# A helical minibinder against a bacterial CENP-V/GFA domain-containing protein

The surface considered here belongs to a bacterial CENP-V/GFA domain-containing protein. It comprises a helix near the C-terminus, the charged tail that follows it, and a neighbouring patch of loop and strand residues. A 90-residue minibinder covers it, chiefly with its second helix. None of the binders described has been made or assayed; their structures and binding outcomes alike are computed.

Target sequence: MTAPYTGRCQCGQVRYEIRAEPLTVYACHCRECQRQSASAFGMSMPVPRAAVILLQGTPKQWSRTSDSGREVVCFFCGECGTRLFHNPTRNPQITNIKPGTLDDTRELRAVGNLWIRSAQPWIHCSEETLNYQGQPTPEEYSQLLDKFSLQMPVREE

Starting binder sequence: MKLSKEQTNEFAENILKDFVKELVDAYEEFLKENPEAPDKKSAFKRKLRHLLRVAYYKVYFDLLPNPSEDLEKIYEKHEKELEERLKKLQ

Modelled complex:
Amino acid sequence: MTAPYTGRCQCGQVRYEIRAEPLTVYACHCRECQRQSASAFGMSMPVPRAAVILLQGTPKQWSRTSDSGREVVCFFCGECGTRLFHNPTRNPQITNIKPGTLDDTRELRAVGNLWIRSAQPWIHCSEETLNYQGQPTPEEYSQLLDKFSLQMPVREE
Amino acid sequence: MKLSKEQTNEFAENILKDFVKELVDAYEEFLKENPEAPDKKSAFKRKLRHLLRVAYYKVYFDLLPNPSEDLEKIYEKHEKELEERLKKLQ
């Protein structure tokens, strides 16, 4: 995968571009991510926030308040409802892209699984991925970044 | 432990400065091992730039919740330095 990457909501009214390589890609199996995705897990692709450019349309916003009073700002298409990306307020340099909204997902691969203690029982997490019972520590998050970097190609293909 | 803005900037500066040196050394070694491989240079340089970005975000995450407002400028300076040094080698 090489930048830039493009993506859109289901109806096509909101379109974005990512002008940097992702920092990592992971699946989160916590109950909130199951609800947000309406699926077995949600995927996140953290990228530098400044690298995310809206090419068309303006997503709607919805916020949750954590116990600390900090918010995650969630962006979705107001017409079709597709969840596109989240902006954590505690990490203002990061945007978490919902990578299922990318135009090309053929090379998309999660390197880790978070919150596997609440994963649906039928889900198998490979031994080759980084698998965490809950929220990763800073050191464990660093491992997610390193593992993704090792998978980047070093030669033209 | 609470670091001043200046101590935070110095910490980030030193880590990124040292890492740029390591990345340039890696590129020099790559060139010695691949003297006739122009198609591999561009991919390798992309990986080196990405590794510097990862090193920056590791520093940024270590400094939460109190990262210096200057950290992005420090990163940009070292990104430019890396680009210039790689360009001089090829």

In the starting model, the binder's Tyr57 and Phe61 lie against a hydrophobic patch formed by target Leu23, Pro48, Ile94, Tyr141 and Leu145, with polar contacts around it. Each variant is made from, and compared with, the best design so far, called the current lead. Target residues are identified as such throughout; all others belong to the binder.

## Arginine in place of Lys40

The prediction for arginine in place of Lys40 is probably no real difference in affinity. The lysine, in the second helix, has no steady partner. Arginine reaches target Arg155, while Phe44 gains contact with target Val154 and His50 with target Glu21. Bringing like charges together may offset this added packing, and the mutation is not kept.

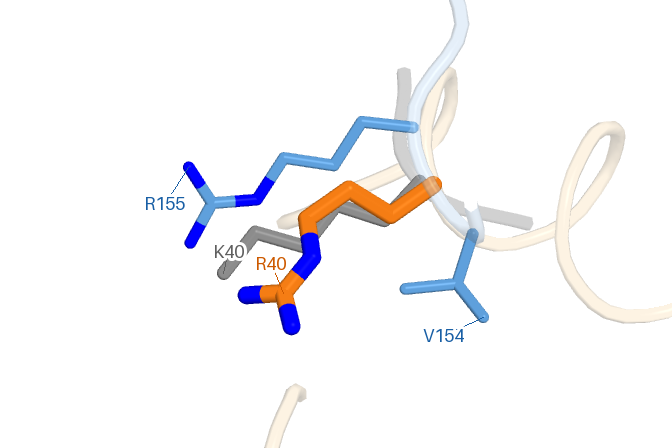
Arginine in place of Lys40 near target Val154 and Arg155, with the old side chain gray, the new one orange and target residues blue. Only one of the repeated predictions is pictured each time, with dashes for its possible hydrogen bonds; some don't hold up in repeat predictions, and the text doesn't count them.

## Leucine, phenylalanine and lysine in place of Lys47, Lys58 and Phe61

For leucine in place of Lys47, phenylalanine in place of Lys58 and lysine in place of Phe61, the computed verdict is far worse. In the lead's second helix, Lys47 hydrogen-bonds to the backbone of target Ser149 and Met152, Lys58 forms a salt bridge with target Asp146, and Phe61 covers target Ile94, Tyr141 and Leu145. The variant cannot be placed reliably and is discarded. Each mutation plausibly mismatches its surroundings, but their effects cannot be separated.

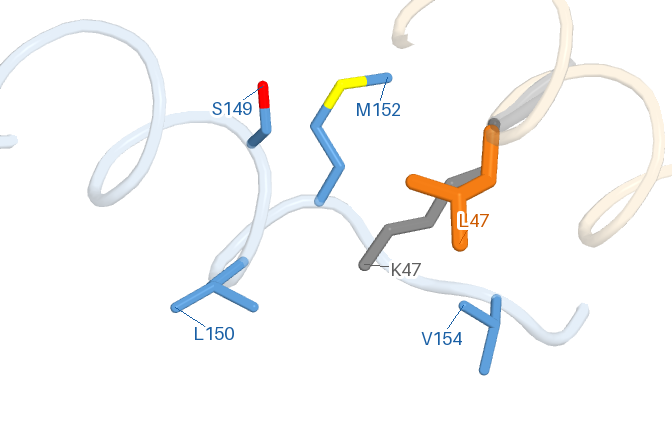
Leucine in place of Lys47, superimposed on the earlier design's pose, with target Ser149, Leu150, Met152 and Val154.

## Phenylalanine in place of Leu64

Judged against the current lead, phenylalanine in place of Leu64 confers diminished predicted binding. The leucine, in the loop after the second helix, only grazes target Arg90 and Asn91. With phenylalanine, no dependable bound arrangement emerges, perhaps because a bulky ring suits this polar edge poorly. The lead stands.

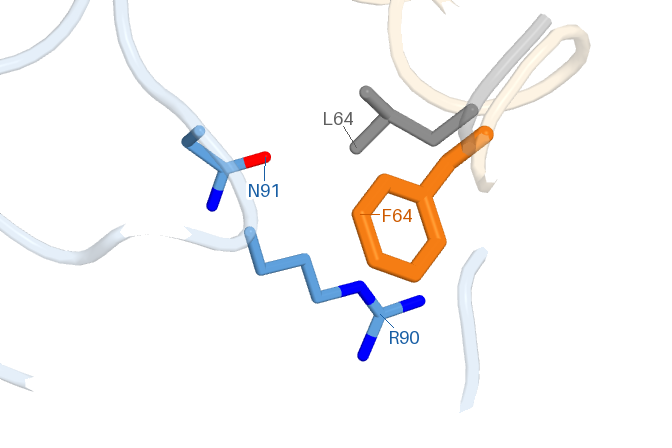
Phenylalanine in place of Leu64, with target Arg90 and Asn91.

## Tyrosine in place of Ser42

Tyrosine in place of Ser42 probably makes no real difference to modelled affinity. This second-helix serine has no stable target contact, and tyrosine merely brushes target Glu156. Arg46 gains a salt bridge to target Glu21, which His50 also meets, but no net advantage follows and serine stays.

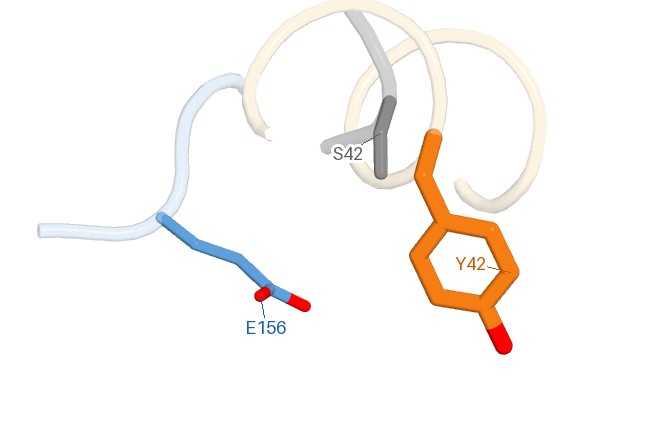
Tyrosine in place of Ser42, with target Glu156.

## Threonine in place of Ile15

For threonine in place of Ile15, the predicted result is essentially no difference. Neither side chain engages the target from this first-helix position, which probably explains the indifference, although His50 again gains contact with target Glu21. The lead is unchanged.

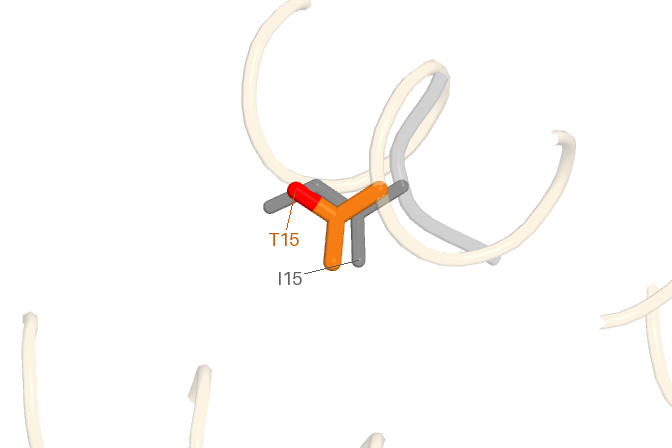
Threonine in place of Ile15, with no target residue close enough to be drawn.

## Threonine, histidine and tyrosine in place of Arg46, Tyr56 and Leu64

Relative to the current lead, threonine in place of Arg46, histidine in place of Tyr56 and tyrosine in place of Leu64 together weaken predicted binding. Beforehand, Arg46 lightly touches target Thr2 and Glu156, Leu64 skims target Arg90 and Asn91, and Tyr56 both rests against and hydrogen-bonds to target Gln93. The variant has no convincing placement and is dropped. Altering the Tyr56 contact or putting a ring at position 64 could each contribute, but no mutation is isolated here.

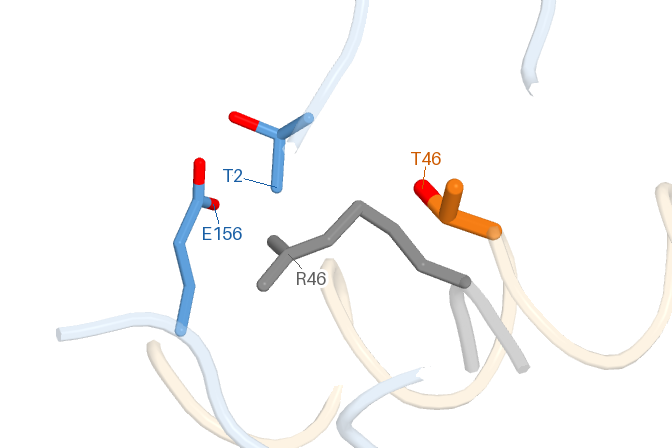
Threonine in place of Arg46, with target Thr2 and Glu156.

## Arginine in place of His50

The modelling suggests that arginine in place of His50 probably leaves affinity much as it is. From the second helix, histidine hydrogen-bonds to target Ser149 and lies against target Met152. Arginine touches both, bonds to the backbone of the latter and forms a salt bridge with target Glu21. Arg46 and Arg53 also gain bonds to the target backbone, but Lys47 loses its own, and Ala43 leaves target Val154. Gains and losses appear to cancel, so the lead stands.

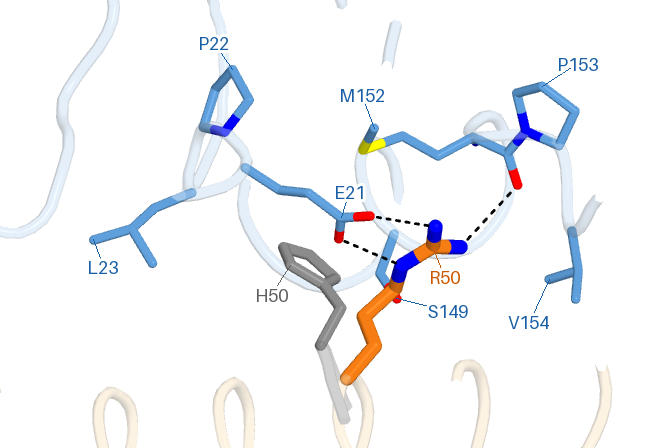
Arginine in place of His50, with target Glu21, Pro22, Leu23, Ser149, Met152, Pro153 and Val154.

## Asparagine in place of Tyr57

For asparagine in place of Tyr57, the computed outcome is far worse. The tyrosine extends from the second helix onto target Leu23, Pro48 and Ile94. A short polar amide presumably cannot cover these nonpolar side chains, and the variant finds no well-defined binding mode. Tyrosine is retained.

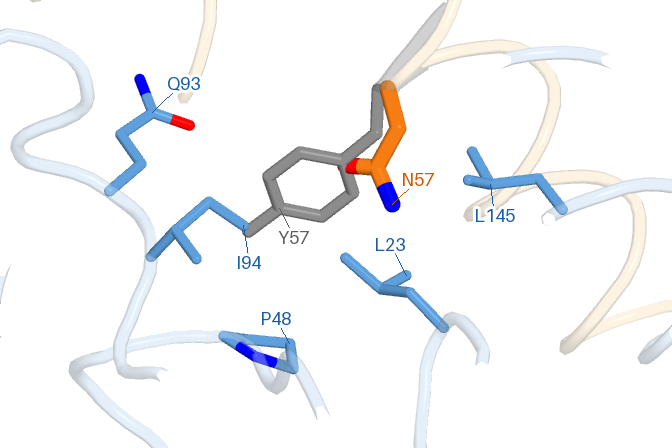
Asparagine in place of Tyr57, superimposed on the earlier design's pose, with target Leu23, Pro48, Gln93, Ile94 and Leu145.

## Serine in place of Leu64

Compared with the current lead, serine in place of Leu64 confers improved predicted binding. Where leucine only grazes the target loop, serine hydrogen-bonds to target Asn91. Tyr60 also settles against that asparagine, Lys47 against target Met152 and Lys58 against target Ser142. A small polar residue seems to fit this edge better than leucine or an aromatic ring. This variant becomes the lead.

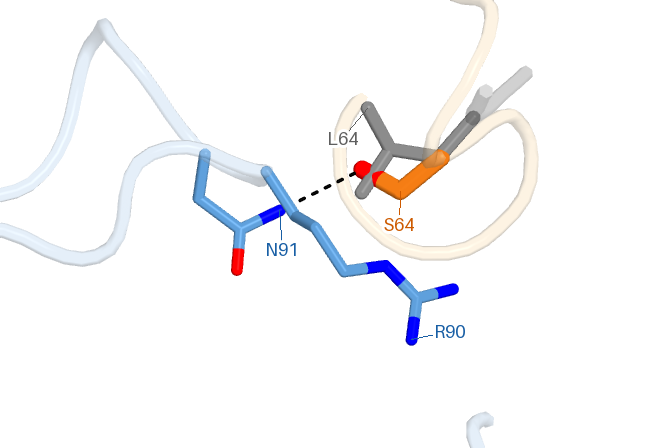
Serine in place of Leu64, with target Arg90 and Asn91.

## Tyrosine in place of His50

The prediction for tyrosine in place of His50 is a probable gain in affinity. In the current lead, histidine contacts target Glu21 and Met152. Tyrosine keeps these, adds target Ser149 and hydrogen-bonds to the backbone of target Pro22. Elsewhere, Arg46 engages target Arg155 and Glu157 and Val54 meets target Ser149, while Lys47, Arg53 and Lys58 lose some packing. The longer, hydroxyl-tipped ring may bridge the target's loop and helix without costing Lys47 its backbone bonds, as arginine does. The mutation is carried forward.

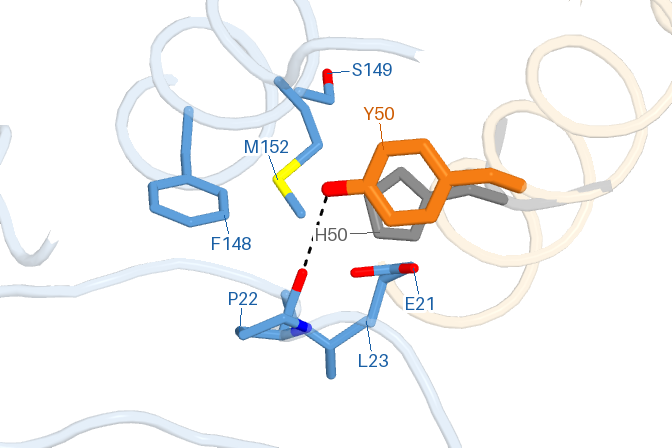
Tyrosine in place of His50, with target Glu21, Pro22, Leu23, Phe148, Ser149 and Met152.

## Lysine in place of Leu51

For lysine in place of Leu51, the modelled verdict is far worse. Leucine has only marginal contact with target Ser149, and lysine has no steady partner. However, Lys47 loses its bonds to the backbone of target Ser149 and Met152, and Arg46 leaves target Glu157; new contacts by Arg53 and Lys58 do not compensate. Leucine may help seat the second helix, a role poorly served by a charge. It is retained.

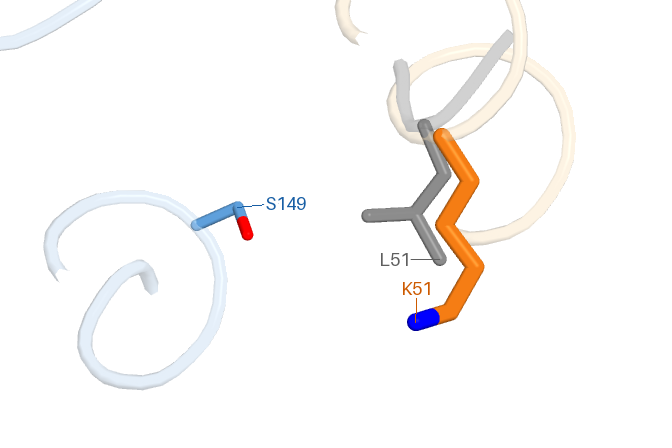
Lysine in place of Leu51, with target Ser149.

## Tryptophan, asparagine and glutamine in place of Phe44, Arg46 and Lys58

Against the current lead, tryptophan in place of Phe44, asparagine in place of Arg46 and glutamine in place of Lys58 greatly diminish predicted binding. Along the second helix, Phe44 brushes target Val154, Arg46 bonds to the backbone of target Arg155 and touches target Glu157, and Lys58 lies across target Leu145 to pair with target Asp146. The variant's placement is uncertain, and it is set aside. Removing positive charges near acidic residues is a plausible cause, though the larger ring may also matter.

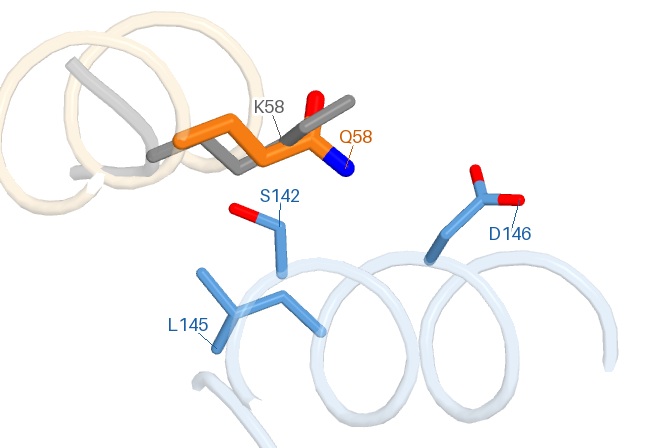
Glutamine in place of Lys58, with target Ser142, Leu145 and Asp146.

## Glutamine in place of Tyr56

Glutamine in place of Tyr56 probably brings a large loss in computed affinity. This second-helix tyrosine offers target Gln93 both a ring face and a hydrogen bond, and the variant yields no trustworthy complex. Since glutamine can also hydrogen-bond, polarity alone appears insufficient. The lead is unchanged.

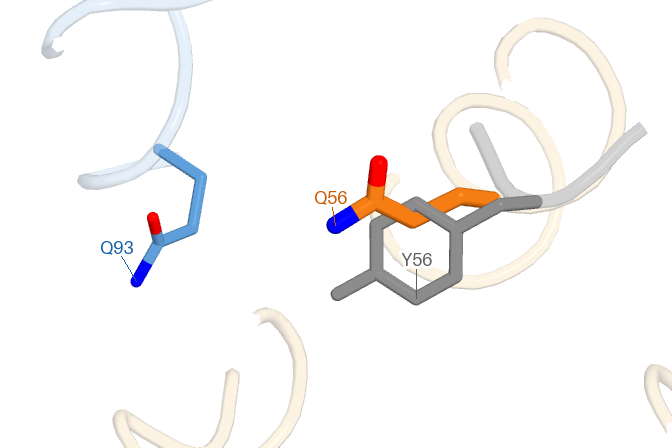
Glutamine in place of Tyr56, with target Gln93.

## Lysine in place of Asp39, and leucine in place of Asp62 and Glu72

For lysine in place of Asp39 with leucines in place of Asp62 and Glu72, the predicted result is better. In the second helix, position 39 exchanges a glancing contact with target Glu156 for packing against target Glu157, and Leu62 rests on target Pro138, which aspartate scarcely reaches. In the third helix, Leu72 touches target Gln93 less than glutamate does. Lys58 regains target Ser142. Less negative charge near an acidic surface and added nonpolar contact may both help, but no single mutation can be credited. All three enter the lead.

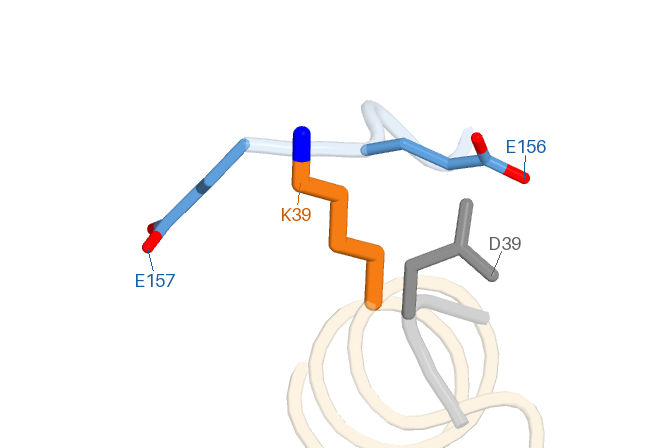
Lysine in place of Asp39, with target Glu156 and Glu157.

## Methionine in place of Val54

Judged against the current lead, methionine in place of Val54 reduces expected binding. Valine, in the second helix, sits against target Ser149. Methionine instead reaches target Leu23 and Leu145, and Tyr50 loses its bond to the backbone of target Pro22. The longer side chain may disturb its neighbour despite finding hydrophobic partners of its own. Valine stays.

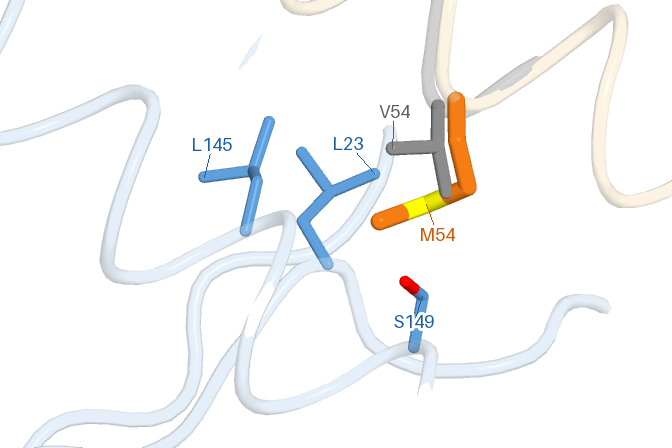
Methionine in place of Val54, with target Leu23, Leu145 and Ser149.

## Isoleucine in place of Tyr56

The prediction for isoleucine in place of Tyr56 is probably a large loss in affinity. The packing and hydrogen bond with target Gln93 disappear, and Ser64 also loses its bond to target Asn91. Hydrophobicity alone thus seems no more adequate than polarity alone, suggesting that the site needs tyrosine's combination of ring, reach and hydroxyl. The mutation is not kept.

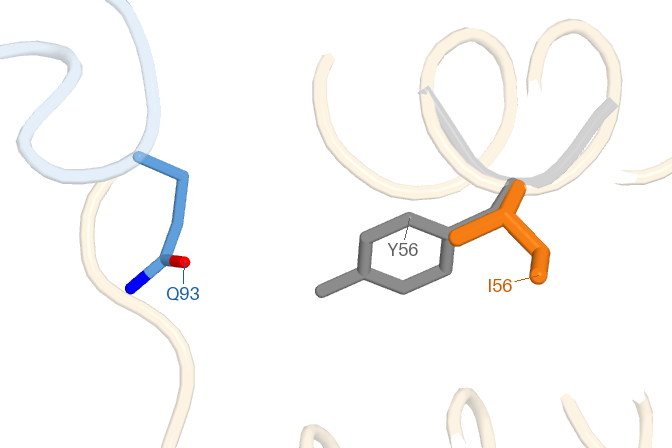
Isoleucine in place of Tyr56, with target Gln93.

## Leucine in place of Ser64

For leucine in place of Ser64, a return to the starting residue, the computed verdict is worse. The hydrogen bond to target Asn91 gives way to faint contacts, while Tyr60 parts from target Asn91 and Pro65 from target Arg90. The reversal supports the inference that serine lets this whole segment fit the target loop closely. Serine remains.

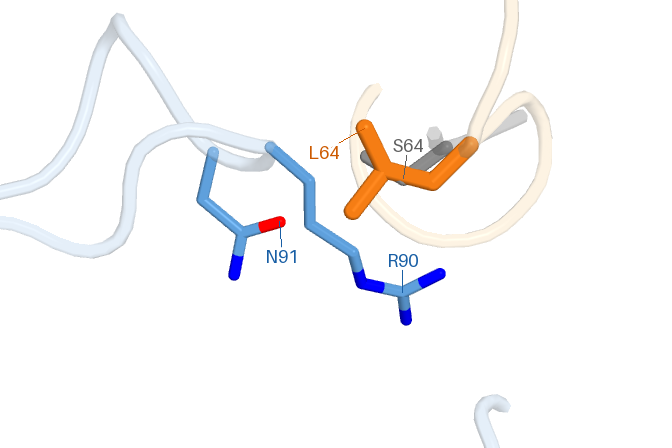
Leucine in place of Ser64, with target Arg90 and Asn91.

## Methionine in place of Arg53

Relative to the current lead, methionine in place of Arg53 confers improved predicted binding. The second-helix arginine forms a salt bridge with target Glu21, whereas methionine only skims target Ala20, Glu21, Leu23 and Pro48. These contacts do not explain the gain, although an uncharged side chain might be easier to accommodate beside the hydrophobic patch. The mutation is carried forward.

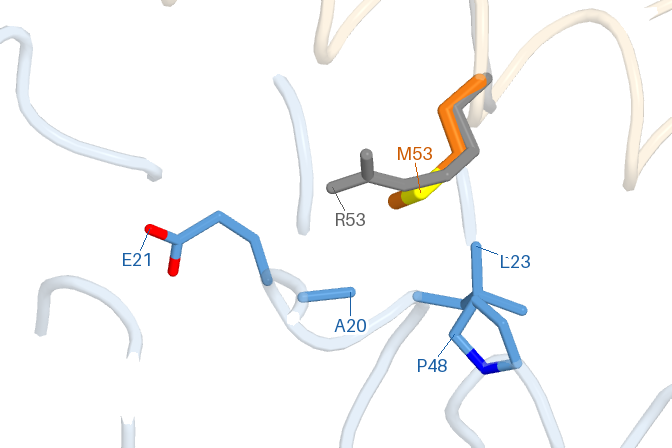
Methionine in place of Arg53, with target Ala20, Glu21, Leu23 and Pro48.

## The resulting design and the preferences of the target

This last variant is the best overall and is predicted to bind far better than the starting design. Its new residues are Lys39, Tyr50, Met53, Leu62, Ser64 and Leu72.

Final binder sequence: MKLSKEQTNEFAENILKDFVKELVDAYEEFLKENPEAPKKKSAFKRKLRYLLMVAYYKVYFLLSPNPSEDLLKIYEKHEKELEERLKKLQ

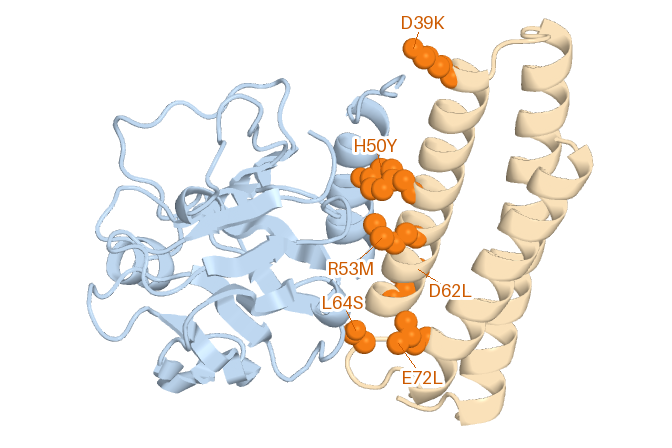
The whole final complex, with the target pale blue, the binder pale orange and side chains that differ from the start as orange spheres.

The predictions favor a helix with an aromatic binding face. Tyr57 and Phe61 cover the hydrophobic patch around target Ile94, Tyr56 and Tyr60 engage target Gln93, and Tyr50 spans from target Pro22 to target Ser149 and Met152. Single mutations support tyrosine at positions 50, 56 and 57. Basic residues flank this face, with Arg46 and Lys47 bonding to the target backbone and Lys58 pairing with target Asp146, although these, like Phe61, are mutated only in combinations.

The predictions also favor a small hydrogen-bonding residue at position 64, compact valine at 54, leucine at 51, methionine over arginine at 53 and, as a group, lysine at 39 with leucines at 62 and 72. They disfavor bulky side chains at 64, a longer one at 54, a positive charge at 51, and smaller replacements for Tyr56 or Tyr57. An added contact or salt bridge does not by itself improve predicted binding on this surface, particularly when it displaces an existing hydrogen bond to the target backbone.